Shaping a nanobody against a putative Vibrio quinol monooxygenase

The target, a putative quinol monooxygenase from an unclassified Vibrio, or possibly one domain of it: MANLTILAKIEAKPGQSEFVKQEVLKLVTPSRQDEGCIEYRLQADNNNDGLFVMFEVWQSSEMLKKHMETEHFQAFVKNTEGKIEPLVVNEMTELA

The starting nanobody, numbered sequentially rather than by an antibody scheme: EVQLVESGGGLVQAGGSLRLSCVASGINLDFRLAAWYRQPPGNERDWVATIAVSGAIYADSVKGRFTVSRDNAKNTLYLQMNSLEPEDTATYYCWDAMSSIWGQGTLVTVSS

Predicted structure:
């Protein structure tokens, strides 16, 4: 089966950019160790210091499902409660 | 077309219980990252709870009183609200992160 590409948009509410940045940075190393993780790379928007995008590649949707069950993912959600806009997660197929 | 329809809101006395439903069409909620938000009158939308595939995470203000659950056969997300307080008065919204869709909301009013 083809790999699953994910773009997850994380947008901090006003005044929360640095806090949210530190929380998303904490996700990177443990997420790269999750089963089926091929890529997990954090991007910061050059014009909006509160806007981050996580570029992810997973071996399957089942591996993404397991990632969302991990303590590090659940801690991220809990710690950013009330400090981010609702998460946006795009599932994508690599075309090139 | 993806749609989320909330229902179950109403007037309830403090200390009471209410169960909200969010029925999805056009998507399967089974393995999606979904959430409940609420907007108190005259205030911004606040996060209430997130349900992932197997777990749920709650805002501190509702922890122990609110429970999210999922009924895969009905493609429905639930919010069970117990020990309601006047501060829980809000319009409640369902959110699906993967389709980026809000429902239209259901009003909960908690009287003292």
């Amino acid at each position: 089966m083809a790999n699953l590409t994910i773009l997850a948009k994380i947008e901090a509410k006003p005044g929360q950019s640095e806090f949210v940045k530190q929380e998303v940075l904490k996700l990177v190393t443990p997420s790269r160790q999750d089963e089926g993780c091929i890529e997990y790379r954090l991007q910061a928007d050059n014009n909006n210091d509160g806007l981050f995008v996580m570029f992810e590649v997973w071996q399957s949707s089942e591996m993404l499902k397991k990632h969302m069950e991990t303590e590090h993912f659940q801690a991220f959600v809990k710690n950013t409660e009330g400090k981010i806009e609702p998460l946006v997660v795009n599932e994508m197929t690599e075309l090139a | 077309e993806v749609q989320l329809v909330e229902s179950g809101g109403g007037l309830v006395q403090a200390g009471g219980s209410l169960r909200l439903s969010c029925v999805a069409s056009g998507i399967n909620l089974d393995f999606r990252l979904a959430a409940w938000y609420r907007q108190p009158p005259g205030n911004e939308r606040d996060w209430v709870a997130t349900i992932a595939v197997s777990g749920a995470i709650y805002a501190d203000s509702v922890k122990g009183r609110f429970t999210v659950s999922r009924d895969n056969a009905k493609n429905t997300l639930y919010l069970q609200m117990n020990s309601l307080e006047p501060e829980d008065t809000a319009t409640y919204y369902c959110w699906d992160a993967m389709s980026s869709i809000w429902g239209q909301g259901t009003l909960v009013t908690v009287s003292s």

The site combines a helical surface, including target K65, E69, F73, Q74, V77 and K78, with loop residues E81, P86 and L87 and a strand carrying V88, V89 and E91. The binder's CDR1 and CDR2 face the helices, CDR3 lies along the strand, and framework residues meet the loops. All structures and outcomes here are model predictions, untested by experiment.

Each candidate is made from the parent, the best design so far, and its changes are kept only if it replaces that parent.

Problem: What does S54->T do in the binder's CDR2?

Solution: The modelled interface deteriorates. S54 hydrogen-bonds to target E69. Threonine retains the hydroxyl, but the candidate cannot be placed reliably, so contacts offer no explanation.

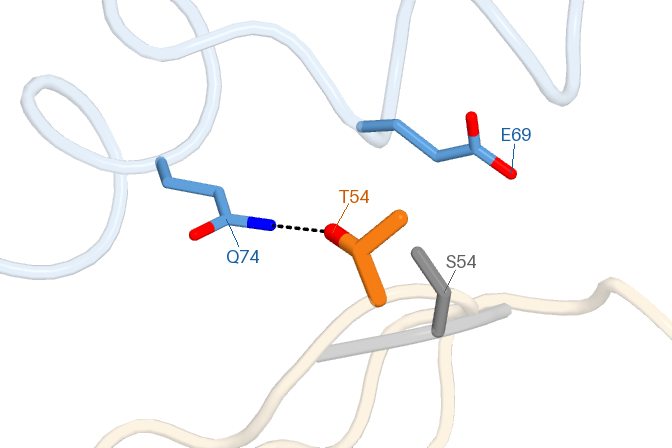
S54->T near target E69 and Q74, with the old side chain gray, the new one orange and target residues blue. In every panel, a dashed line is a polar contact in that particular model; some don't hold up in repeat predictions, and the text doesn't count them.

Problem: How does I57->M fare in CDR2?

Solution: It is predicted to impair binding. I57 rests against target Q74, V77 and K78. Flexible methionine may fill that space less well than branched isoleucine, though its placement is uncertain.

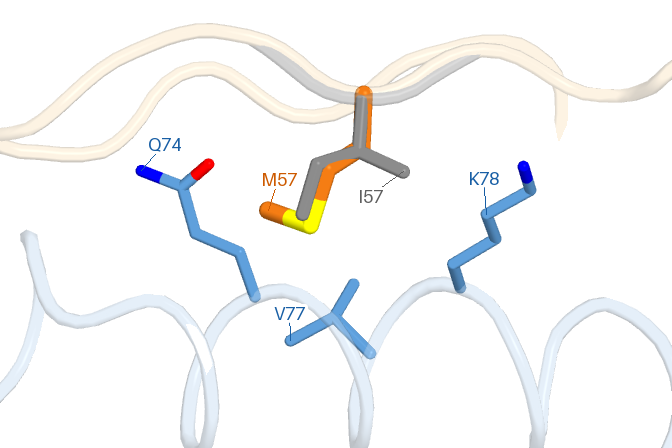
I57->M, overlaid on the parent's pose, near target Q74, V77 and K78.

Problem: What follows from S54->Y + S100->F, in CDR2 and CDR3?

Solution: The candidate is predicted to bind far more weakly. Rings replace one serine bonded to target E69 and another grazing V88. Crowding at either is plausible, but no dependable pose emerges.

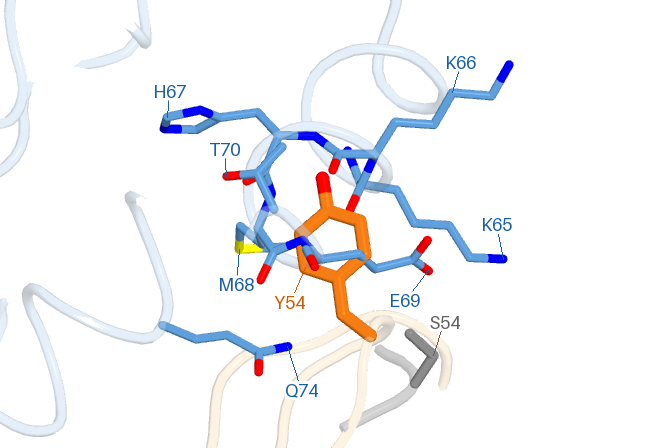
S54->Y, overlaid on the parent's pose, near target K65, M68, E69 and Q74.

Problem: What about F31->I + Y58->R, in CDR1 and CDR2?

Solution: Predicted binding weakens, and the pose is unresolved. F31 only brushes target M68, and Y58 brushes E81. Arginine might seem suited to that glutamate, but the pair brings no benefit.

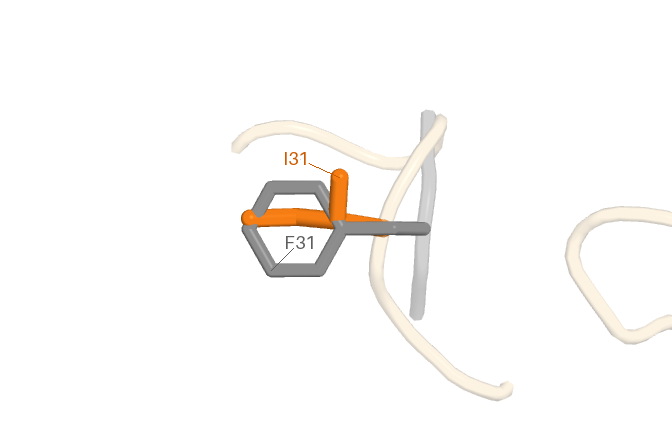
F31->I, overlaid on the parent's pose, with no target residue close enough to draw.

Problem: How does F31->S + A59->D compare, in the same loops?

Solution: The modelled interface deteriorates. Binder A59 lies at the edge of target E81, so aspartate could be repelled. Without a trustworthy pose, its effect cannot be separated from losing the F31 ring.

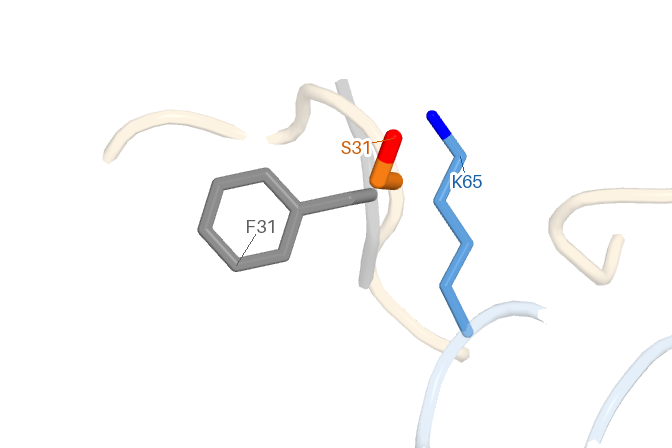
F31->S, overlaid on the parent's pose, near target K65.

Problem: What happens with S54->T + G55->Y + S100->A, spanning CDR2 and CDR3?

Solution: The modelled interface improves greatly, making this the parent. G55 hardly reached target Q74, whereas Y55 lies against E69 and Q74 and hydrogen-bonds to the M68 backbone. T54 keeps the hydrogen bond to target E69 and adds one through its backbone, as does V53. A100 makes fuller, nonpolar contact with target V88, and framework W47 gains G82.

S54->T was unfavorable alone, so its setting evidently matters. Tyrosine may anchor the loop, but no change can be credited individually.

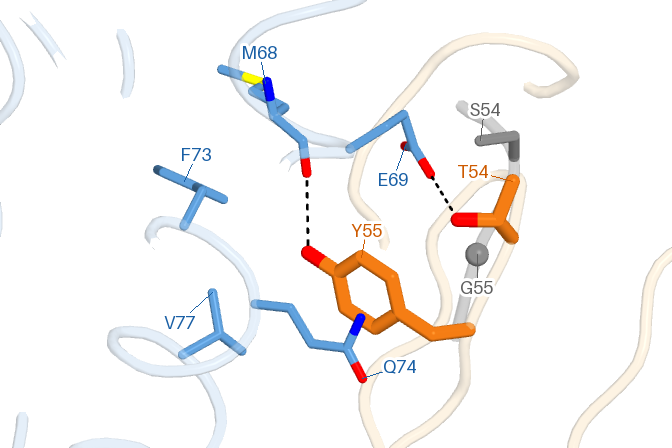
G55->Y and S54->T near target M68, E69, F73 and Q74.

Problem: Where does F31->L + L33->I + Y55->N lead, across CDR1 and CDR2?

Solution: Predicted binding falls sharply, with no reliable pose. In the parent, F31 meets target K65 and L33 meets F73. Both change shape, while asparagine probably lacks tyrosine's reach to the M68 backbone.

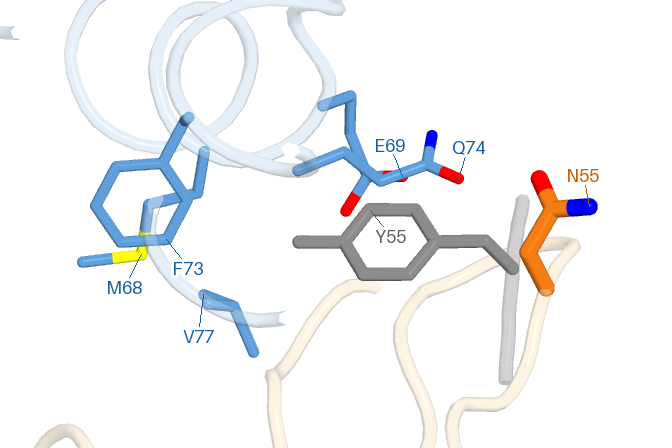
Y55->N, overlaid on the parent's pose, near target M68, E69 and Q74.

Problem: What comes of T50->Y + Y55->H in CDR2?

Solution: The modelled interface deteriorates badly. T50 touches target V77 and hydrogen-bonds to E81, where a ring may not fit. Histidine at 55 may fall short of target M68. The uncertain pose settles neither idea.

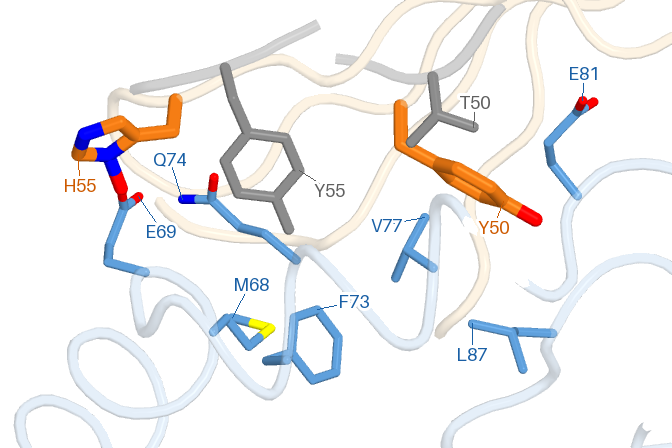
Y55->H and T50->Y near target M68, E69, V77 and E81.

Problem: How does the site receive L33->F + V53->E + T54->E, in CDR1 and CDR2?

Solution: The candidate is predicted to bind more weakly. F33 extends from target F73 to M68, L87 and V89, while binder E54 and R32 form salt bridges with target K65 and E91, respectively.

However, E53 shifts to target K65 and M68, both 53 and 54 lose their hydrogen bonds to E69, and E54 sits near that like charge. Y55 loses its bond to target M68, F31 leaves K65, and W47 leaves G82. These losses apparently outweigh the gains.

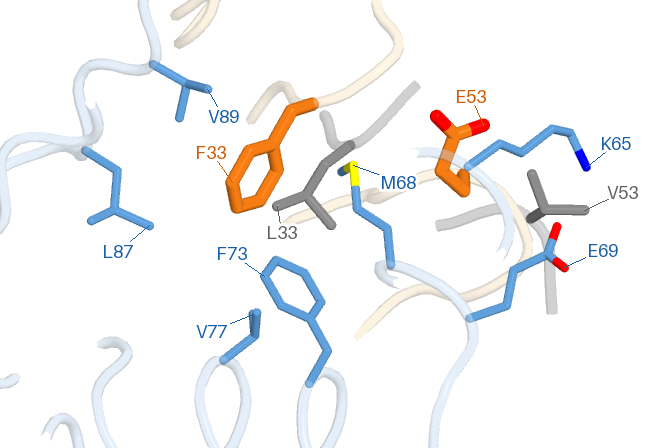
L33->F and V53->E near target K65, M68, E69 and F73.

Problem: What is the effect of T50->N + I57->Q in CDR2?

Solution: The pair is predicted to impair binding severely. Both original residues contact target V77, and I57 also meets K78. Polar amides may cover this greasy patch poorly, though the pose is undetermined.

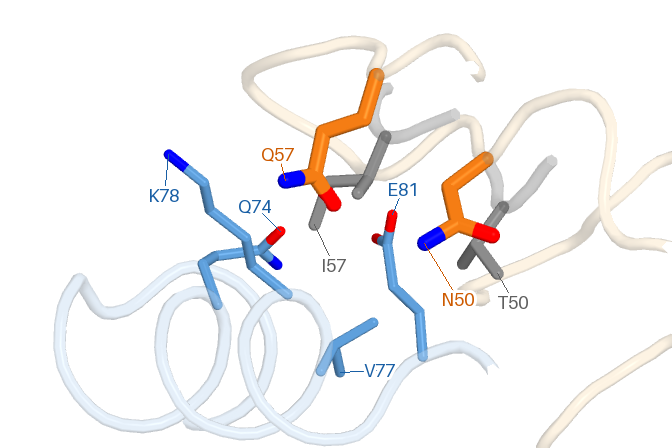
I57->Q and T50->N near target V77, K78 and E81.

Problem: And T50->P on its own?

Solution: Much weaker binding is predicted, without a credible pose. Proline has no hydroxyl to offer target E81 and may also distort the binder's backbone.

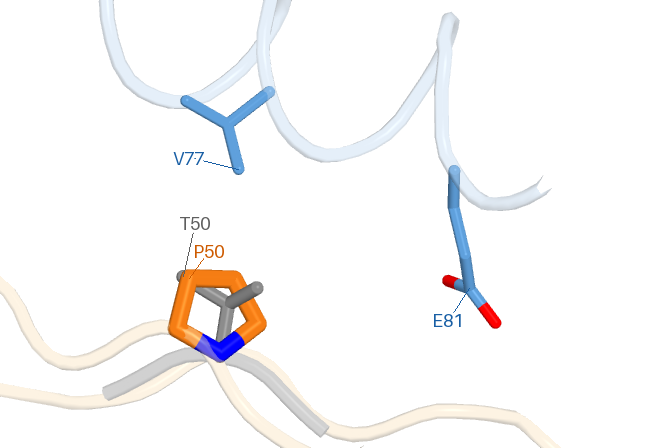
T50->P near target V77 and E81.

Problem: What does F31->N + V53->G do, in CDR1 and CDR2?

Solution: The modelled interface deteriorates markedly. F31 contacts target K65, and V53 both touches and hydrogen-bonds to E69. Glycine keeps the backbone but may loosen the loop, a guess the unresolved pose cannot confirm.

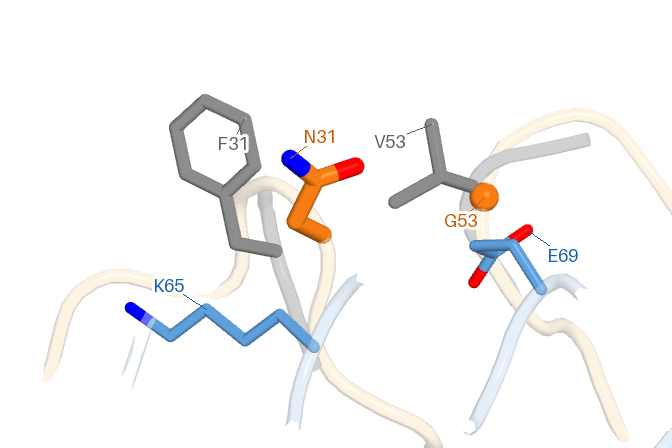
F31->N and V53->G, overlaid on the parent's pose, near target K65 and E69.

Problem: How does L33->W + A100->F fare, in CDR1 and CDR3?

Solution: The candidate is predicted to bind far more weakly and has no settled position. L33 already meets target F73, and A100 meets V88, so large rings may overfill either space.

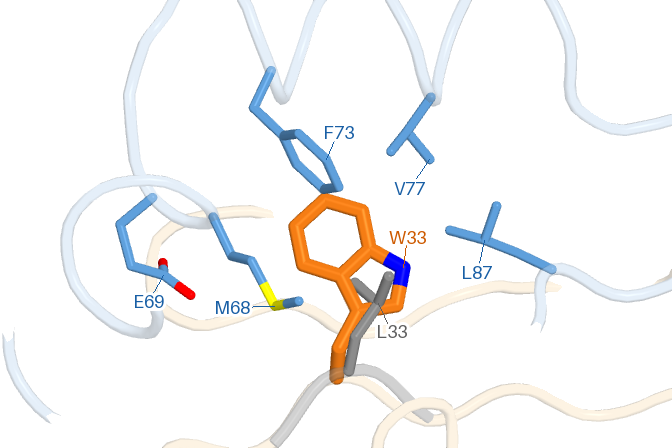
L33->W, overlaid on the parent's pose, near target M68, F73 and L87.

Problem: What results from T50->H + T54->I in CDR2?

Solution: Predicted binding drops steeply. The hydroxyls that serve target E81 and E69 both disappear. That is a plausible cause, although the new contacts cannot be established.

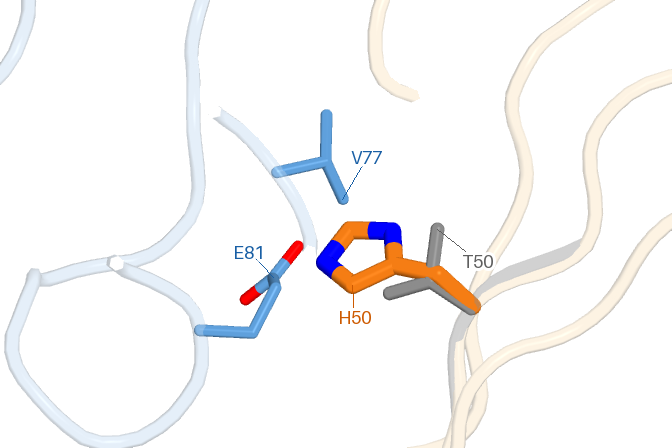
T50->H, overlaid on the parent's pose, near target V77 and E81.

Problem: What about F31->W + Y55->R + A97->L, one in each CDR?

Solution: The modelled interface deteriorates greatly, leaving the pose unclear. Bulk is added near target K65, Y55's ring is lost, and leucine might disturb A97's backbone hydrogen bond with target V89. Any could contribute.

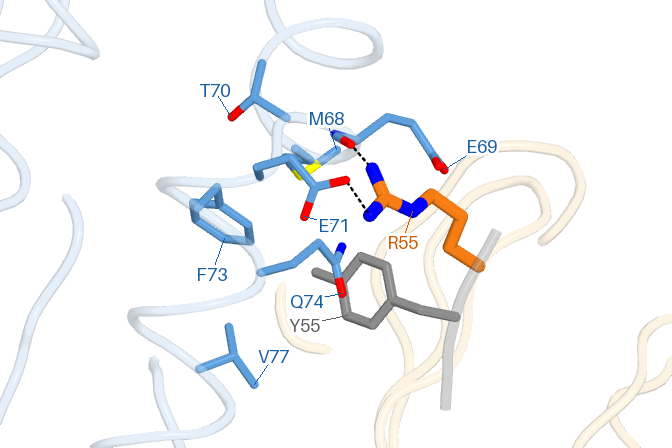
Y55->R near target M68, E69 and Q74.

Problem: What does F31->S do alone in CDR1?

Solution: It is predicted to improve binding, and this becomes the parent. Serine touches target K65 just as phenylalanine did, so contacts do not explain the gain. Its earlier showing involved both A59->D and a different parent.

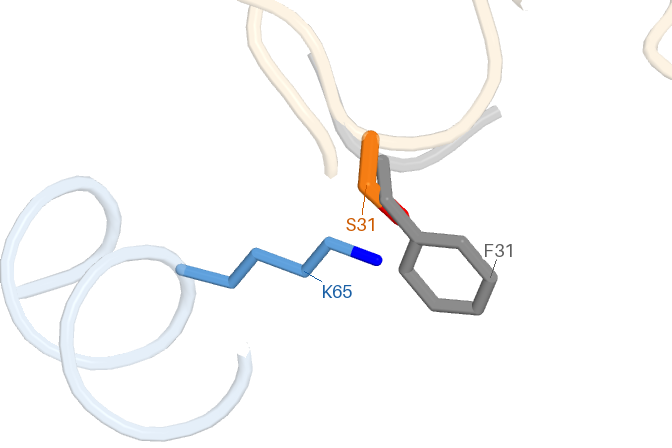
F31->S near target K65.

Problem: How does R32->H + M98->F compare, in CDR1 and CDR3?

Solution: The candidate is predicted to bind more tightly and takes over as parent. F98 retains methionine's contacts with target V89 and E91 and adds L64 and M68. Binder L33 now reaches M68 too. R32 had no stable partner, and H32 only skims target K65. The ring probably fills a hydrophobic patch between helix and strand, although neither change is isolated.

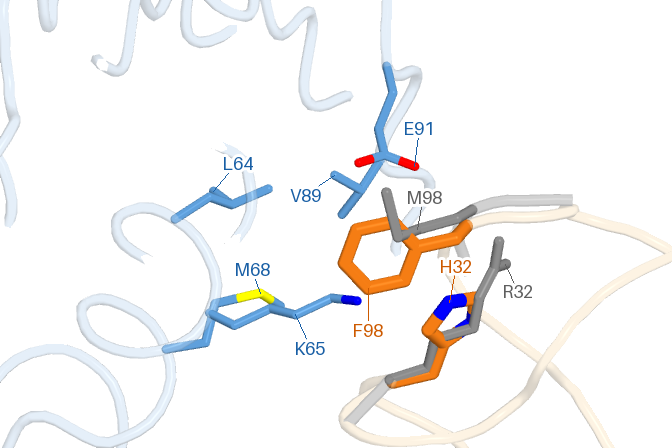
M98->F and R32->H near target L64, K65, M68, V89 and E91.

Problem: What follows from D30->S + T54->S + Y55->L, in CDR1 and CDR2?

Solution: Predicted binding is much weaker, with no dependable pose. D30 scarcely contacts target K65, and serine at 54 retains a hydroxyl. Leucine cannot make Y55's side-chain bond to the target M68 backbone, making it a suspect, though an unproven one.

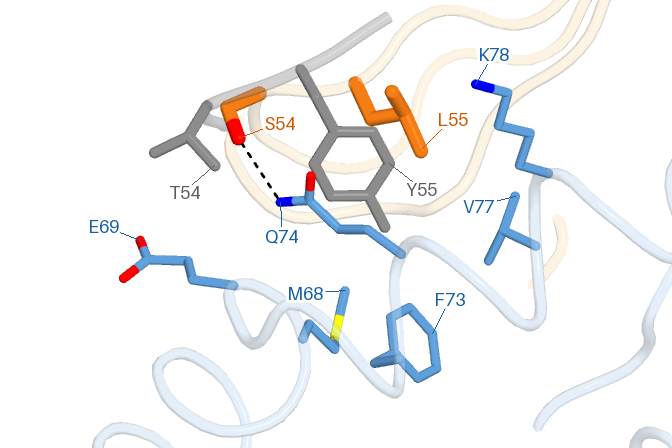
Y55->L and T54->S near target M68, E69 and Q74.

The best design carries F31->S + R32->H + S54->T + G55->Y + M98->F + S100->A. Its interface is confidently modelled, and it is predicted to bind far more tightly than the start.

Its sequence: EVQLVESGGGLVQAGGSLRLSCVASGINLDSHLAAWYRQPPGNERDWVATIAVTYAIYADSVKGRFTVSRDNAKNTLYLQMNSLEPEDTATYYCWDAFSAIWGQGTLVTVSS

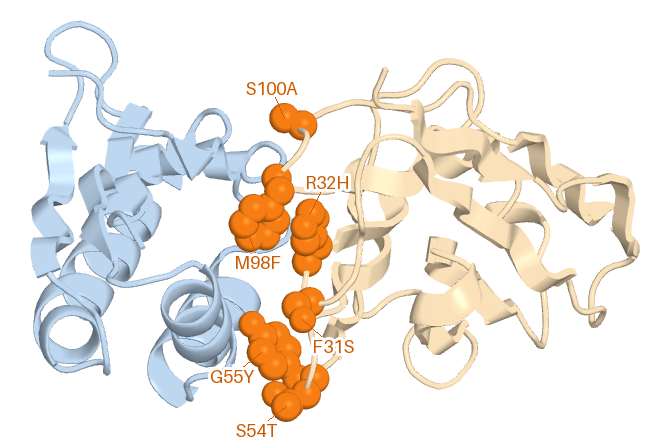
The final complex, with the target pale blue, the binder pale orange and side chains that differ from the start as orange spheres.

What does this target want? Along its helices, the predictions favor a CDR2 that hydrogen-bonds to E69 through binder V53 and T54, together with tyrosine at 55 reaching the target M68 backbone. They favor threonine at 50 for target E81, isoleucine at 57 against V77 and K78, and a small serine at 31 beside K65.

Between helix and strand, they favor hydrophobic cover from binder L33 and F98 over target L64, M68, F73 and V89. Binder A97 pairs with the V89 backbone, W95 bonds to the L87 backbone, and a small A100 meets V88. The aromatic residues Y37, W95 and W102 surround target P86, while W47 covers E81 and G82, though none of these four was varied.

The predictions disfavor replacing binder T50 or Y55, placing acids near target E69 or E81, and putting large rings at binder 54 or 100. Most of these warnings come from combined changes with uncertain poses, so they apply more firmly to the combinations than to any single residue.